Mutating a helical minibinder against a DUF4258 protein

The target is a DUF4258 domain-containing protein from Thermaceae, possibly just one domain of it: MAGGEEPFDFSTSQIHAWEVERIRQAFRQGRYSIEKHAFRRMMERGIRPNEVRDVVMNGAAVSKDLPGNPRDRRPGINFERTLEDDRRVRVKVSWREGYFVVTTHEVSG

The starting binder is a 68-residue minibinder: QEEEELEELSEEERERLLRLLEKQFRDFLEDAKELRKSGKSGKMKRKKFRWFLRFMAEELEARMRRRR

This is the structural model for those sequences.
Amino acid sequence: MAGGEEPFDFSTSQIHAWEVERIRQAFRQGRYSIEKHAFRRMMERGIRPNEVRDVVMNGAAVSKDLPGNPRDRRPGINFERTLEDDRRVRVKVSWREGYFVVTTHEVSG
Amino acid sequence: QEEEELEELSEEERERLLRLLEKQFRDFLEDAKELRKSGKSGKMKRKKFRWFLRFMAEELEARMRRRR
């Protein structure tokens, strides 16, 4: 409460509209970063930053990853969108020490 | 042109942008270092470098424009 504003409600897997809006407002303002793992995956797969932004801003919020996953300790909200070239791209947005980070993305067909 | 666009950003926004650019450049260099250790990388290095230049251009353009 004192200065720490959690942007996610991890008491439920339900995605709240206010969580999505906080993420999108942060993206409009450039208040996010791309984590090293996500950067490397983007480079390997040829995913451009504008495509990541498109997924977050115009895609669907499809799932929330809660704390406690033994293999993936990055809770956050996953966004997904089928791009114009039919690639289905999934982007996870997490919170790290005061700002949003892109931590995972997927391409599926 | 870069100086003109930076003049549009607040001091805090400019500092954040510079930190992001530095971080992304470091991440790229770390990947390039790992690729060099693998040994067979001439075409891959050029392809990744070209992608990285586009990455940086898109990040700069997106973060320097008014966000809507």
């Amino acid at each position: 409460m004192a200065g720490g504003e959690e942007p996610f409600d991890f008491s439920t897997s339900q995605i709240h509209a206010w969580e999505v809006e906080r993420i999108r407002q942060a993206f409009r303002q450039g208040r996010y970063s791309i984590e090293k793992h996500a950067f490397r995956r983007m480079m390997e797969r040829g995913i451009r930053p504008n495509e990541v932004r498109d997924v977050v801003m115009n895609g669907a919020a499809v799932s929330k990853d809660l704390p406690g996953n033994p293999r993936d300790r990055r809770p956050g909200i996953n966004f997904e969108r089928t791009l114009e070239d039919d690639r289905r791209v999934r982007v996870k947005v997490s919170w790290r020490e005061g700002y949003f980070v892109v931590t995972t993305h997927e391409v599926s067909g | 042109q870069e100086e003109e666009e930076l003049e549009e950003l607040s001091e805090e926004e400019r500092e954040r942008l510079l930190r992001l650019l530095e971080k992304q450049f470091r991440d790229f260099l770390e990947d390039a270092k790992e690729l060099r250790k693998s040994g067979k990388s001439g075409k891959m290095k050029r392809k990744k470098f070209r992608w990285f230049l586009r990455f940086m251009a898109e990040e700069l353009e997106a973060r320097m424009r008014r966000r809507r």

The target's site combines hydrophobic side chains (Phe39, Met42, Met43, Pro49) with basic ones (Lys36, Arg40, Arg48, Arg53) and a loop around Tyr32. The binder meets it with its second and third helices. Every structure and binding outcome here is a prediction from modelled complexes, not a measurement. Each round mutates the best design so far and is compared with it.

Round 1 tries W51F and R63L in the third helix, and the variant underperforms badly in silico. Binder Trp51 had rested on target Phe39, Met42, Met43 and Gly46, while binder Arg63 hydrogen-bonded to the backbone of target Gly30 and Tyr32. Leucine's side chain cannot make those bonds, but with no reliable pose and two mutations, the cause stays open. The starting design stays.

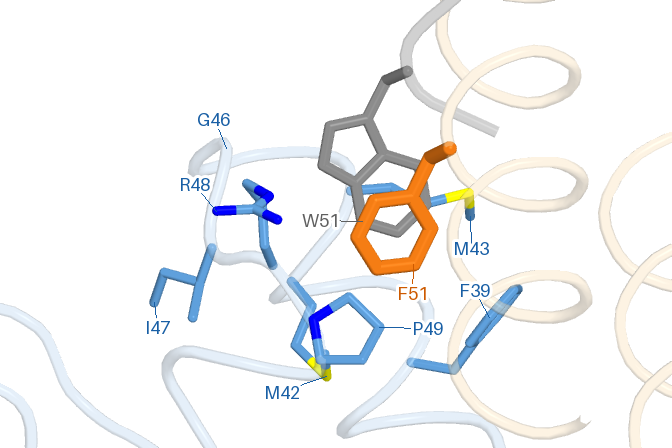
W51F beside target Phe39, Met42, Met43 and Gly46 to Pro49, with the old side chain gray, the new one orange and the target blue. In every panel, a dashed line is a polar contact in that particular model; the text follows the consensus of the predictions, so the two can differ.

Round 2 makes D27Y in the second helix, and predicted affinity is higher. Aspartate touched target Lys36 and Phe39, and tyrosine keeps both while reaching Glu35. Its ring probably covers the phenylalanine and the lysine's carbon chain better. That seems to outweigh binder Leu20 leaving target Ser33, and binder Lys23 and Gln24 losing their hydrogen bonds to the target's Ile34 backbone. D27Y is kept.

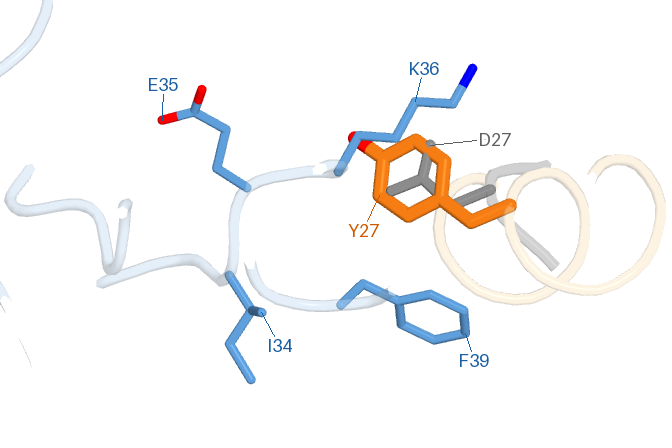
D27Y with target Ile34, Glu35, Lys36 and Phe39.

With D31F and W51F in round 3, the modelled interface improves. At position 31, in the second helix, a salt bridge to target Arg40 gives way to a ring lying against Arg40, Met43 and Glu44. Binder Phe51 gives up the tryptophan's contacts with target Phe39 and Met42 and its hydrogen bond to the Ile47 backbone, settling against Met43, Gly46, Ile47 and Arg48. Target Met43 also gains a contact from binder Phe52 and a backbone hydrogen bond from binder Lys48. Better burial of this methionine may explain the gain, though the credit cannot be split. Both mutations carry forward.

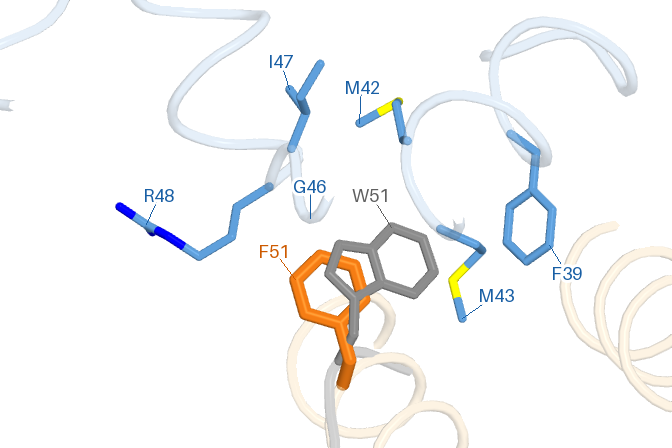
W51F with target Phe39, Met42, Met43, Gly46, Ile47 and Arg48.

Round 4 tests Y27I, and predicted affinity is much lower. The tyrosine had spanned target Glu35, Lys36 and Phe39, whereas the isoleucine variant cannot be placed with confidence. Isoleucine has neither a flat ring nor a polar group, so hydrophobicity alone seems insufficient at this partly charged spot. Tyr27 stays.

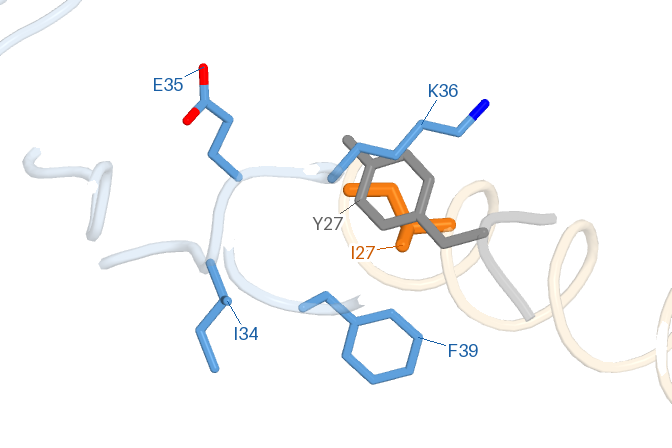
Y27I with target Ile34, Glu35, Lys36 and Phe39.

Round 5 brings A32M and S38A, which together outperform the best design so far in silico. Neither second-helix position touches the target consistently, before or after, so contacts do not explain this. The binder's own packing or helix stability might benefit. Both are kept.

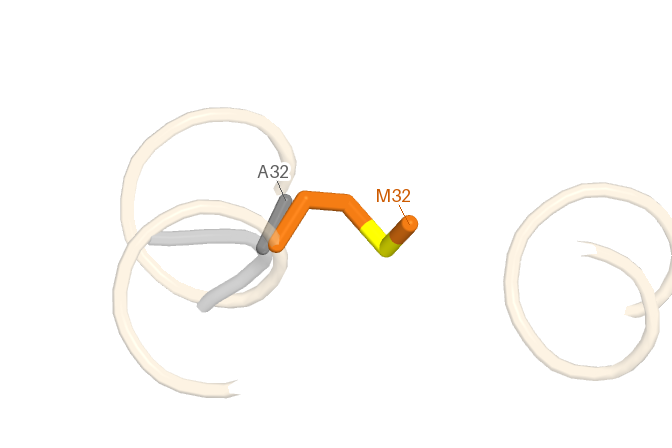
A32M, with no target residue close enough to draw.

In round 6, E34Y and A62D make the modelled interface deteriorate sharply. Binder Glu34, in the second helix, had a salt bridge to target Arg40, and tyrosine instead leans on Met43 and Glu44. Binder Asp62, in the third helix, keeps alanine's contact with target Arg53 and adds a salt bridge, while binder Arg66 reaches target Gln29. Losing the Arg40 pairing may be the cost, but neither mutation is tested alone. Both are dropped.

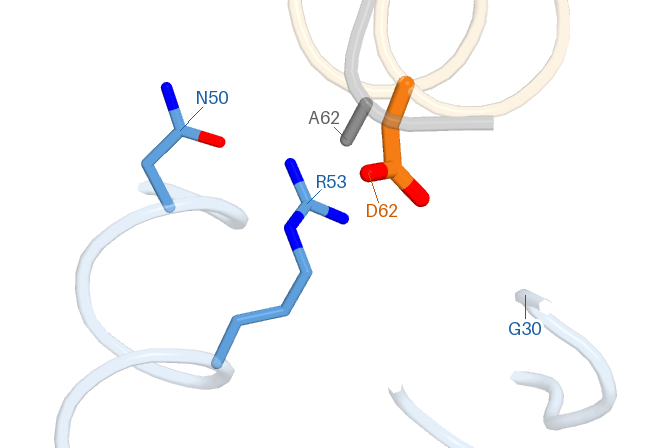
A62D with target Gly30, Asn50 and Arg53.

Round 7 pairs L60M with R66Q, and predicted affinity is about the same. Third-helix position 60 makes no lasting target contact either way. In the binder's tail, Gln66 merely grazes target Phe27 to Gly30, where arginine had no regular partner. Neither is kept.

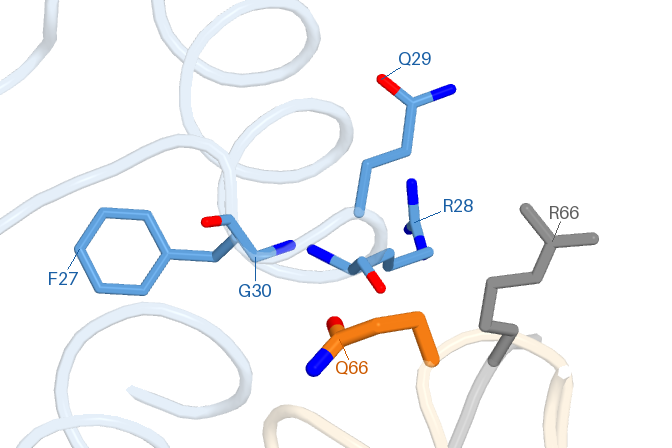
R66Q with target Phe27, Arg28, Gln29 and Gly30.

E58D, in round 8, leaves the modelled interface essentially unchanged. The shorter acid preserves what this third-helix glutamate did, including the salt bridge to target Arg48, contact with Pro49 and hydrogen bonds to Asn50. The carboxylate seems to matter more than its reach. Glu58 stays.

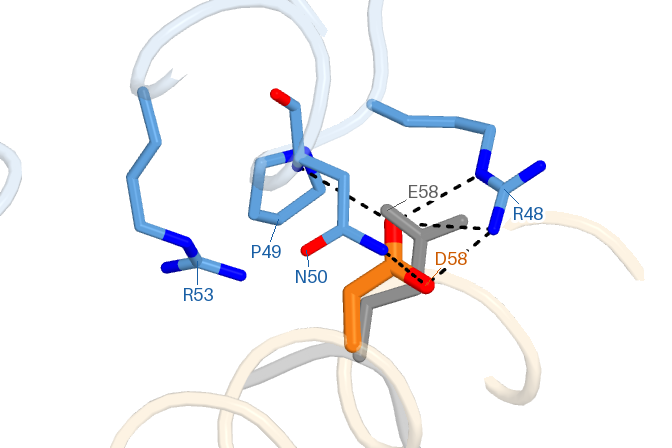
E58D with target Arg48, Pro49, Asn50 and Arg53.

Round 9 makes F31N, which underperforms in silico. Phenylalanine covered target Met43 and Glu44, but asparagine only brushes Met43. Binder Phe52 also loses that methionine, although binder Phe51 picks up target Met42. A small polar side chain probably leaves Met43 too exposed, and Phe31 stays.

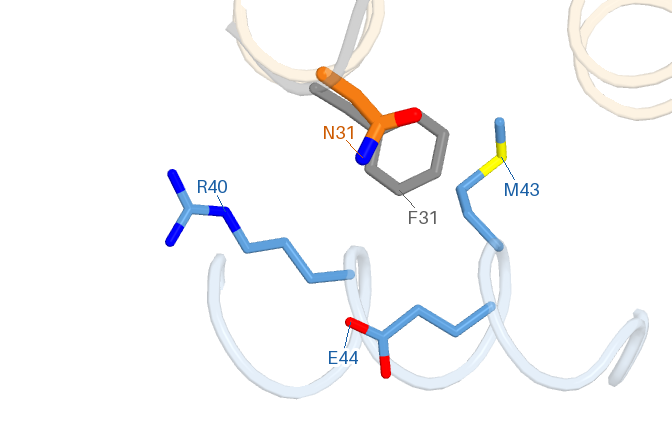
F31N with target Arg40, Met43 and Glu44.

Round 10 combines F31Y and K37A, with predicted affinity holding level. Tyrosine covers target Met43 and Glu44 as phenylalanine did, and second-helix position 37 has no stable target contact in either form. Neither is adopted.

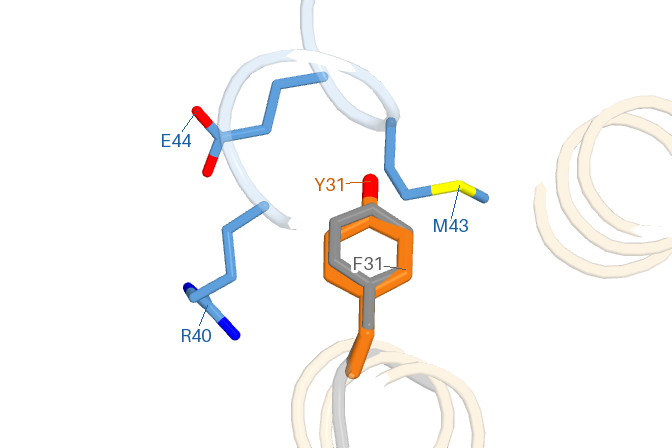
F31Y with target Arg40, Met43 and Glu44.

F31Y with A57H, in round 11, performs about equally in silico. The ring again lies on target Met43 and Glu44, while third-helix His57, like the alanine, finds no consistent target partner. Nothing carries forward.

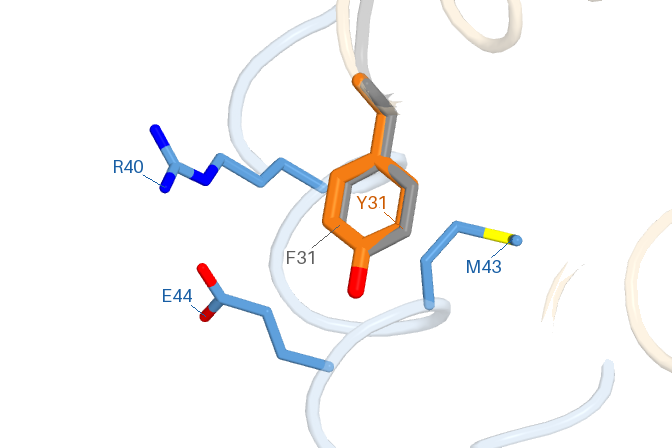
F31Y beside target Arg40, Met43 and Glu44.

For F31Y and K33E in round 12, the modelled interface is no better or worse. Position 31 keeps its contacts, and the charge reversal in the second helix falls on a residue that does not engage the target. Both are set aside.

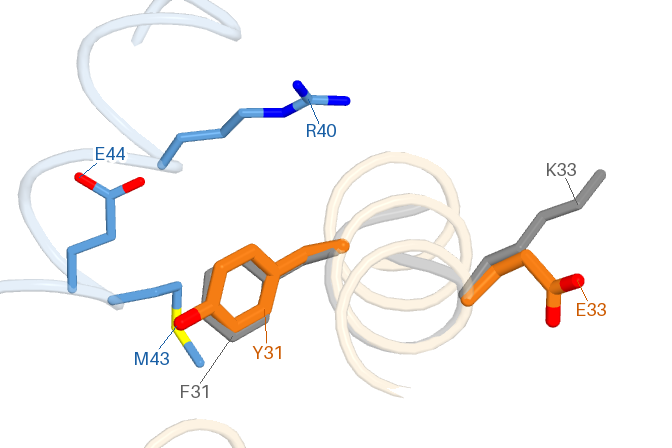
F31Y and K33E with target Arg40, Met43 and Glu44.

Round 13 makes Q24D and Y27L in the second helix, and predicted affinity is far lower. Binder Gln24 had lightly touched target Ile34 and Phe39, and aspartate holds neither. Leu27 loses target Lys36 and only skims Phe39. The pose shifts, taking binder Phe28 off target Phe39 and Met43, while binder Glu34 and Phe55 move onto Met43. Either mutation could be responsible, and both are discarded.

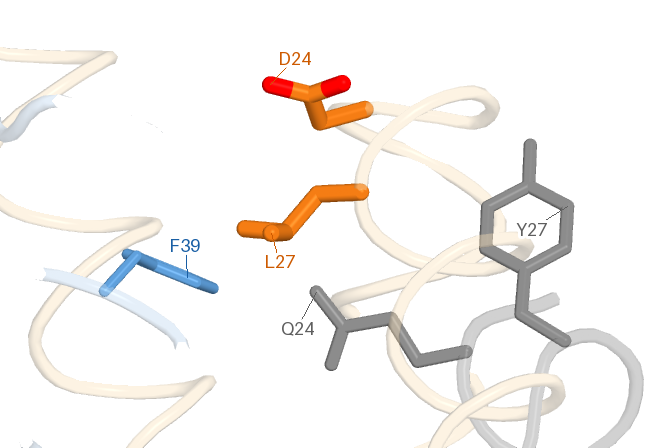
Y27L and Q24D with target Phe39, the old binder laid onto the new pose.

Q24L alone, in round 14, also underperforms heavily in silico. Leucine loses glutamine's light contacts. Binder Tyr27 leaves target Lys36 and binder Phe28 leaves target Phe39 and Met43, which new hydrogen bonds from binder Lys23 and Tyr27 to the target's loop backbone apparently cannot offset. Glutamine's long, neutral, polar side chain may help seat this helix, though its own contacts hardly explain so large an effect. Gln24 stays.

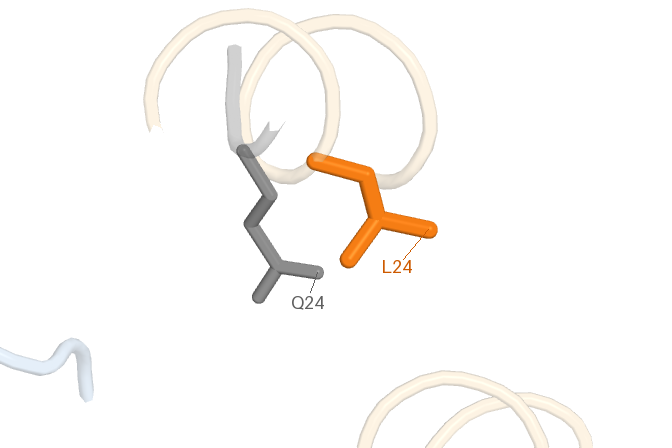
Q24L, with the old binder laid onto the new pose and no target residue close enough to draw.

Round 15 tries K23R and F31Y, and predicted affinity hardly moves. Second-helix Arg23 just reaches target Ser33, which lysine did not, and Tyr31 retains target Met43 and Glu44. Binder Arg66 and Arg67 gain contacts with target Gln29 and Arg28, to no evident benefit. Neither mutation is kept.

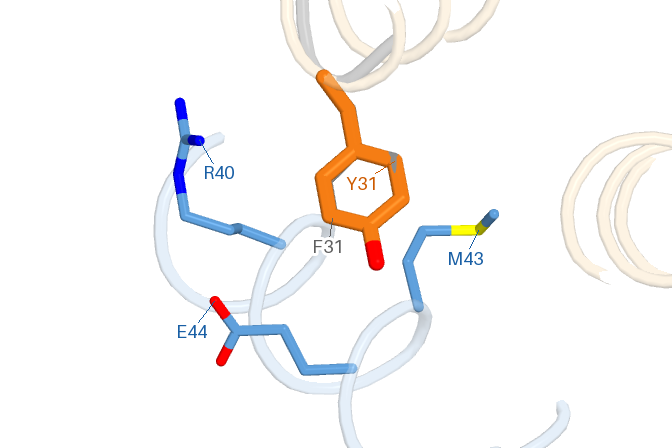
F31Y next to target Arg40, Met43 and Glu44.

With E34D and R54N in round 16, the modelled interface holds steady. Binder Asp34 preserves the salt bridge to target Arg40, consistent with an acid being useful there. Third-helix Asn54 removes arginine's like-charge approach to target Arg48 but also its packing, and these may cancel. The best design so far stands.

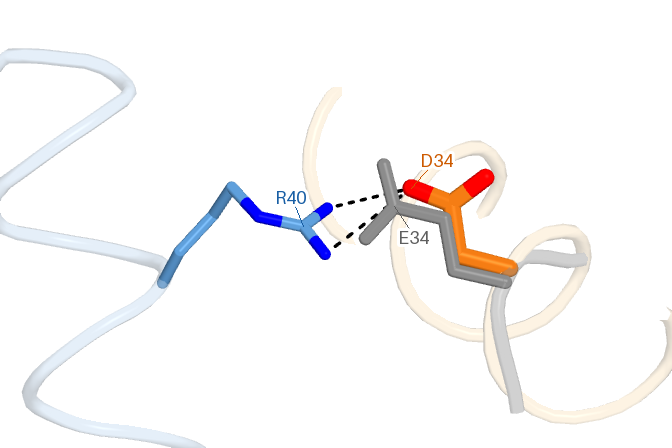
E34D with target Arg40.

Round 17 isolates F31Y, which ties in silico. Tyrosine keeps target Met43 and Glu44 and also touches Arg40, suggesting that the ring does the work and the hydroxyl adds little. Phe31 remains.

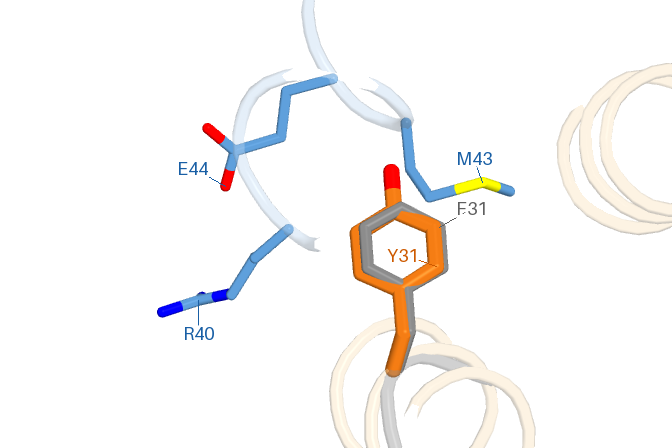
F31Y against target Arg40, Met43 and Glu44.

Round 18 makes F52D and R63V in the third helix, and predicted affinity is drastically lower. No dependable pose emerges. Aspartate puts a charge where binder Phe52 met target Phe39 and Met43, and valine cannot replace binder Arg63's hydrogen bonds to the target's Gly30 and Tyr32 backbone. Either could be damaging, and both are dropped. Since W51F is tolerated in round 3, albeit in a different background, losing Arg63 is a plausible link to round 1.

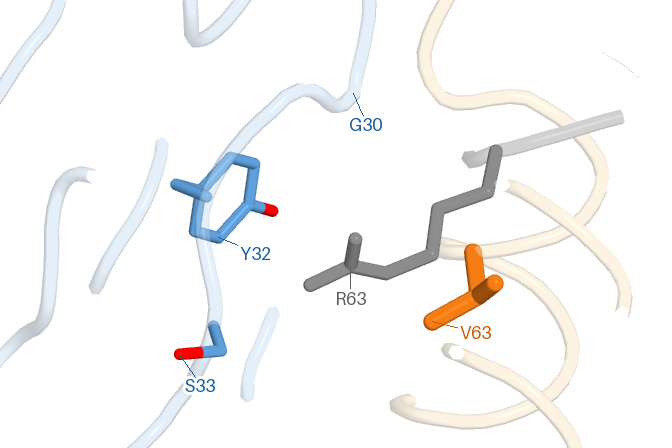
R63V with target Gly30, Tyr32 and Ser33, the variant laid onto the earlier design's pose.

The overall best is the round 5 design, carrying D27Y, D31F, A32M, S38A and W51F. It far outperforms the start in silico, with a confidently modelled interface. Its sequence is: QEEEELEELSEEERERLLRLLEKQFRYFLEFMKELRKAGKSGKMKRKKFRFFLRFMAEELEARMRRRR

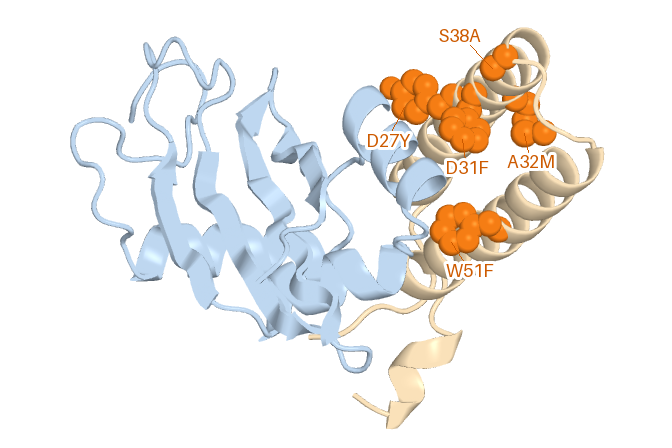
The final complex, with the target pale blue, the binder pale orange and side chains that differ from the start as orange spheres.

For this target, the predictions favor aromatic cover over Phe39, Met42 and Met43, supplied by binder Phe28, Phe51, Phe52 and Phe55, with tyrosine at 27 and phenylalanine or tyrosine at 31. Around that core they favor acids facing the target's basic residues: glutamate or aspartate at 34 for Arg40 and at 58 for Arg48 and Asn50. Binder Glu30 and Glu59 also pair with target Lys36 and Arg53, though neither is tested. Keep Gln24, and retain Met32 and Ala38 as a pair.

The predictions argue against aliphatic replacements at 24 or 27 and a small polar residue at 31. With less certainty, because these mutations come in pairs, they also discourage a charge at 52, losing the acid at 34, and replacing Arg63 with a side chain that cannot hydrogen-bond to the target's loop.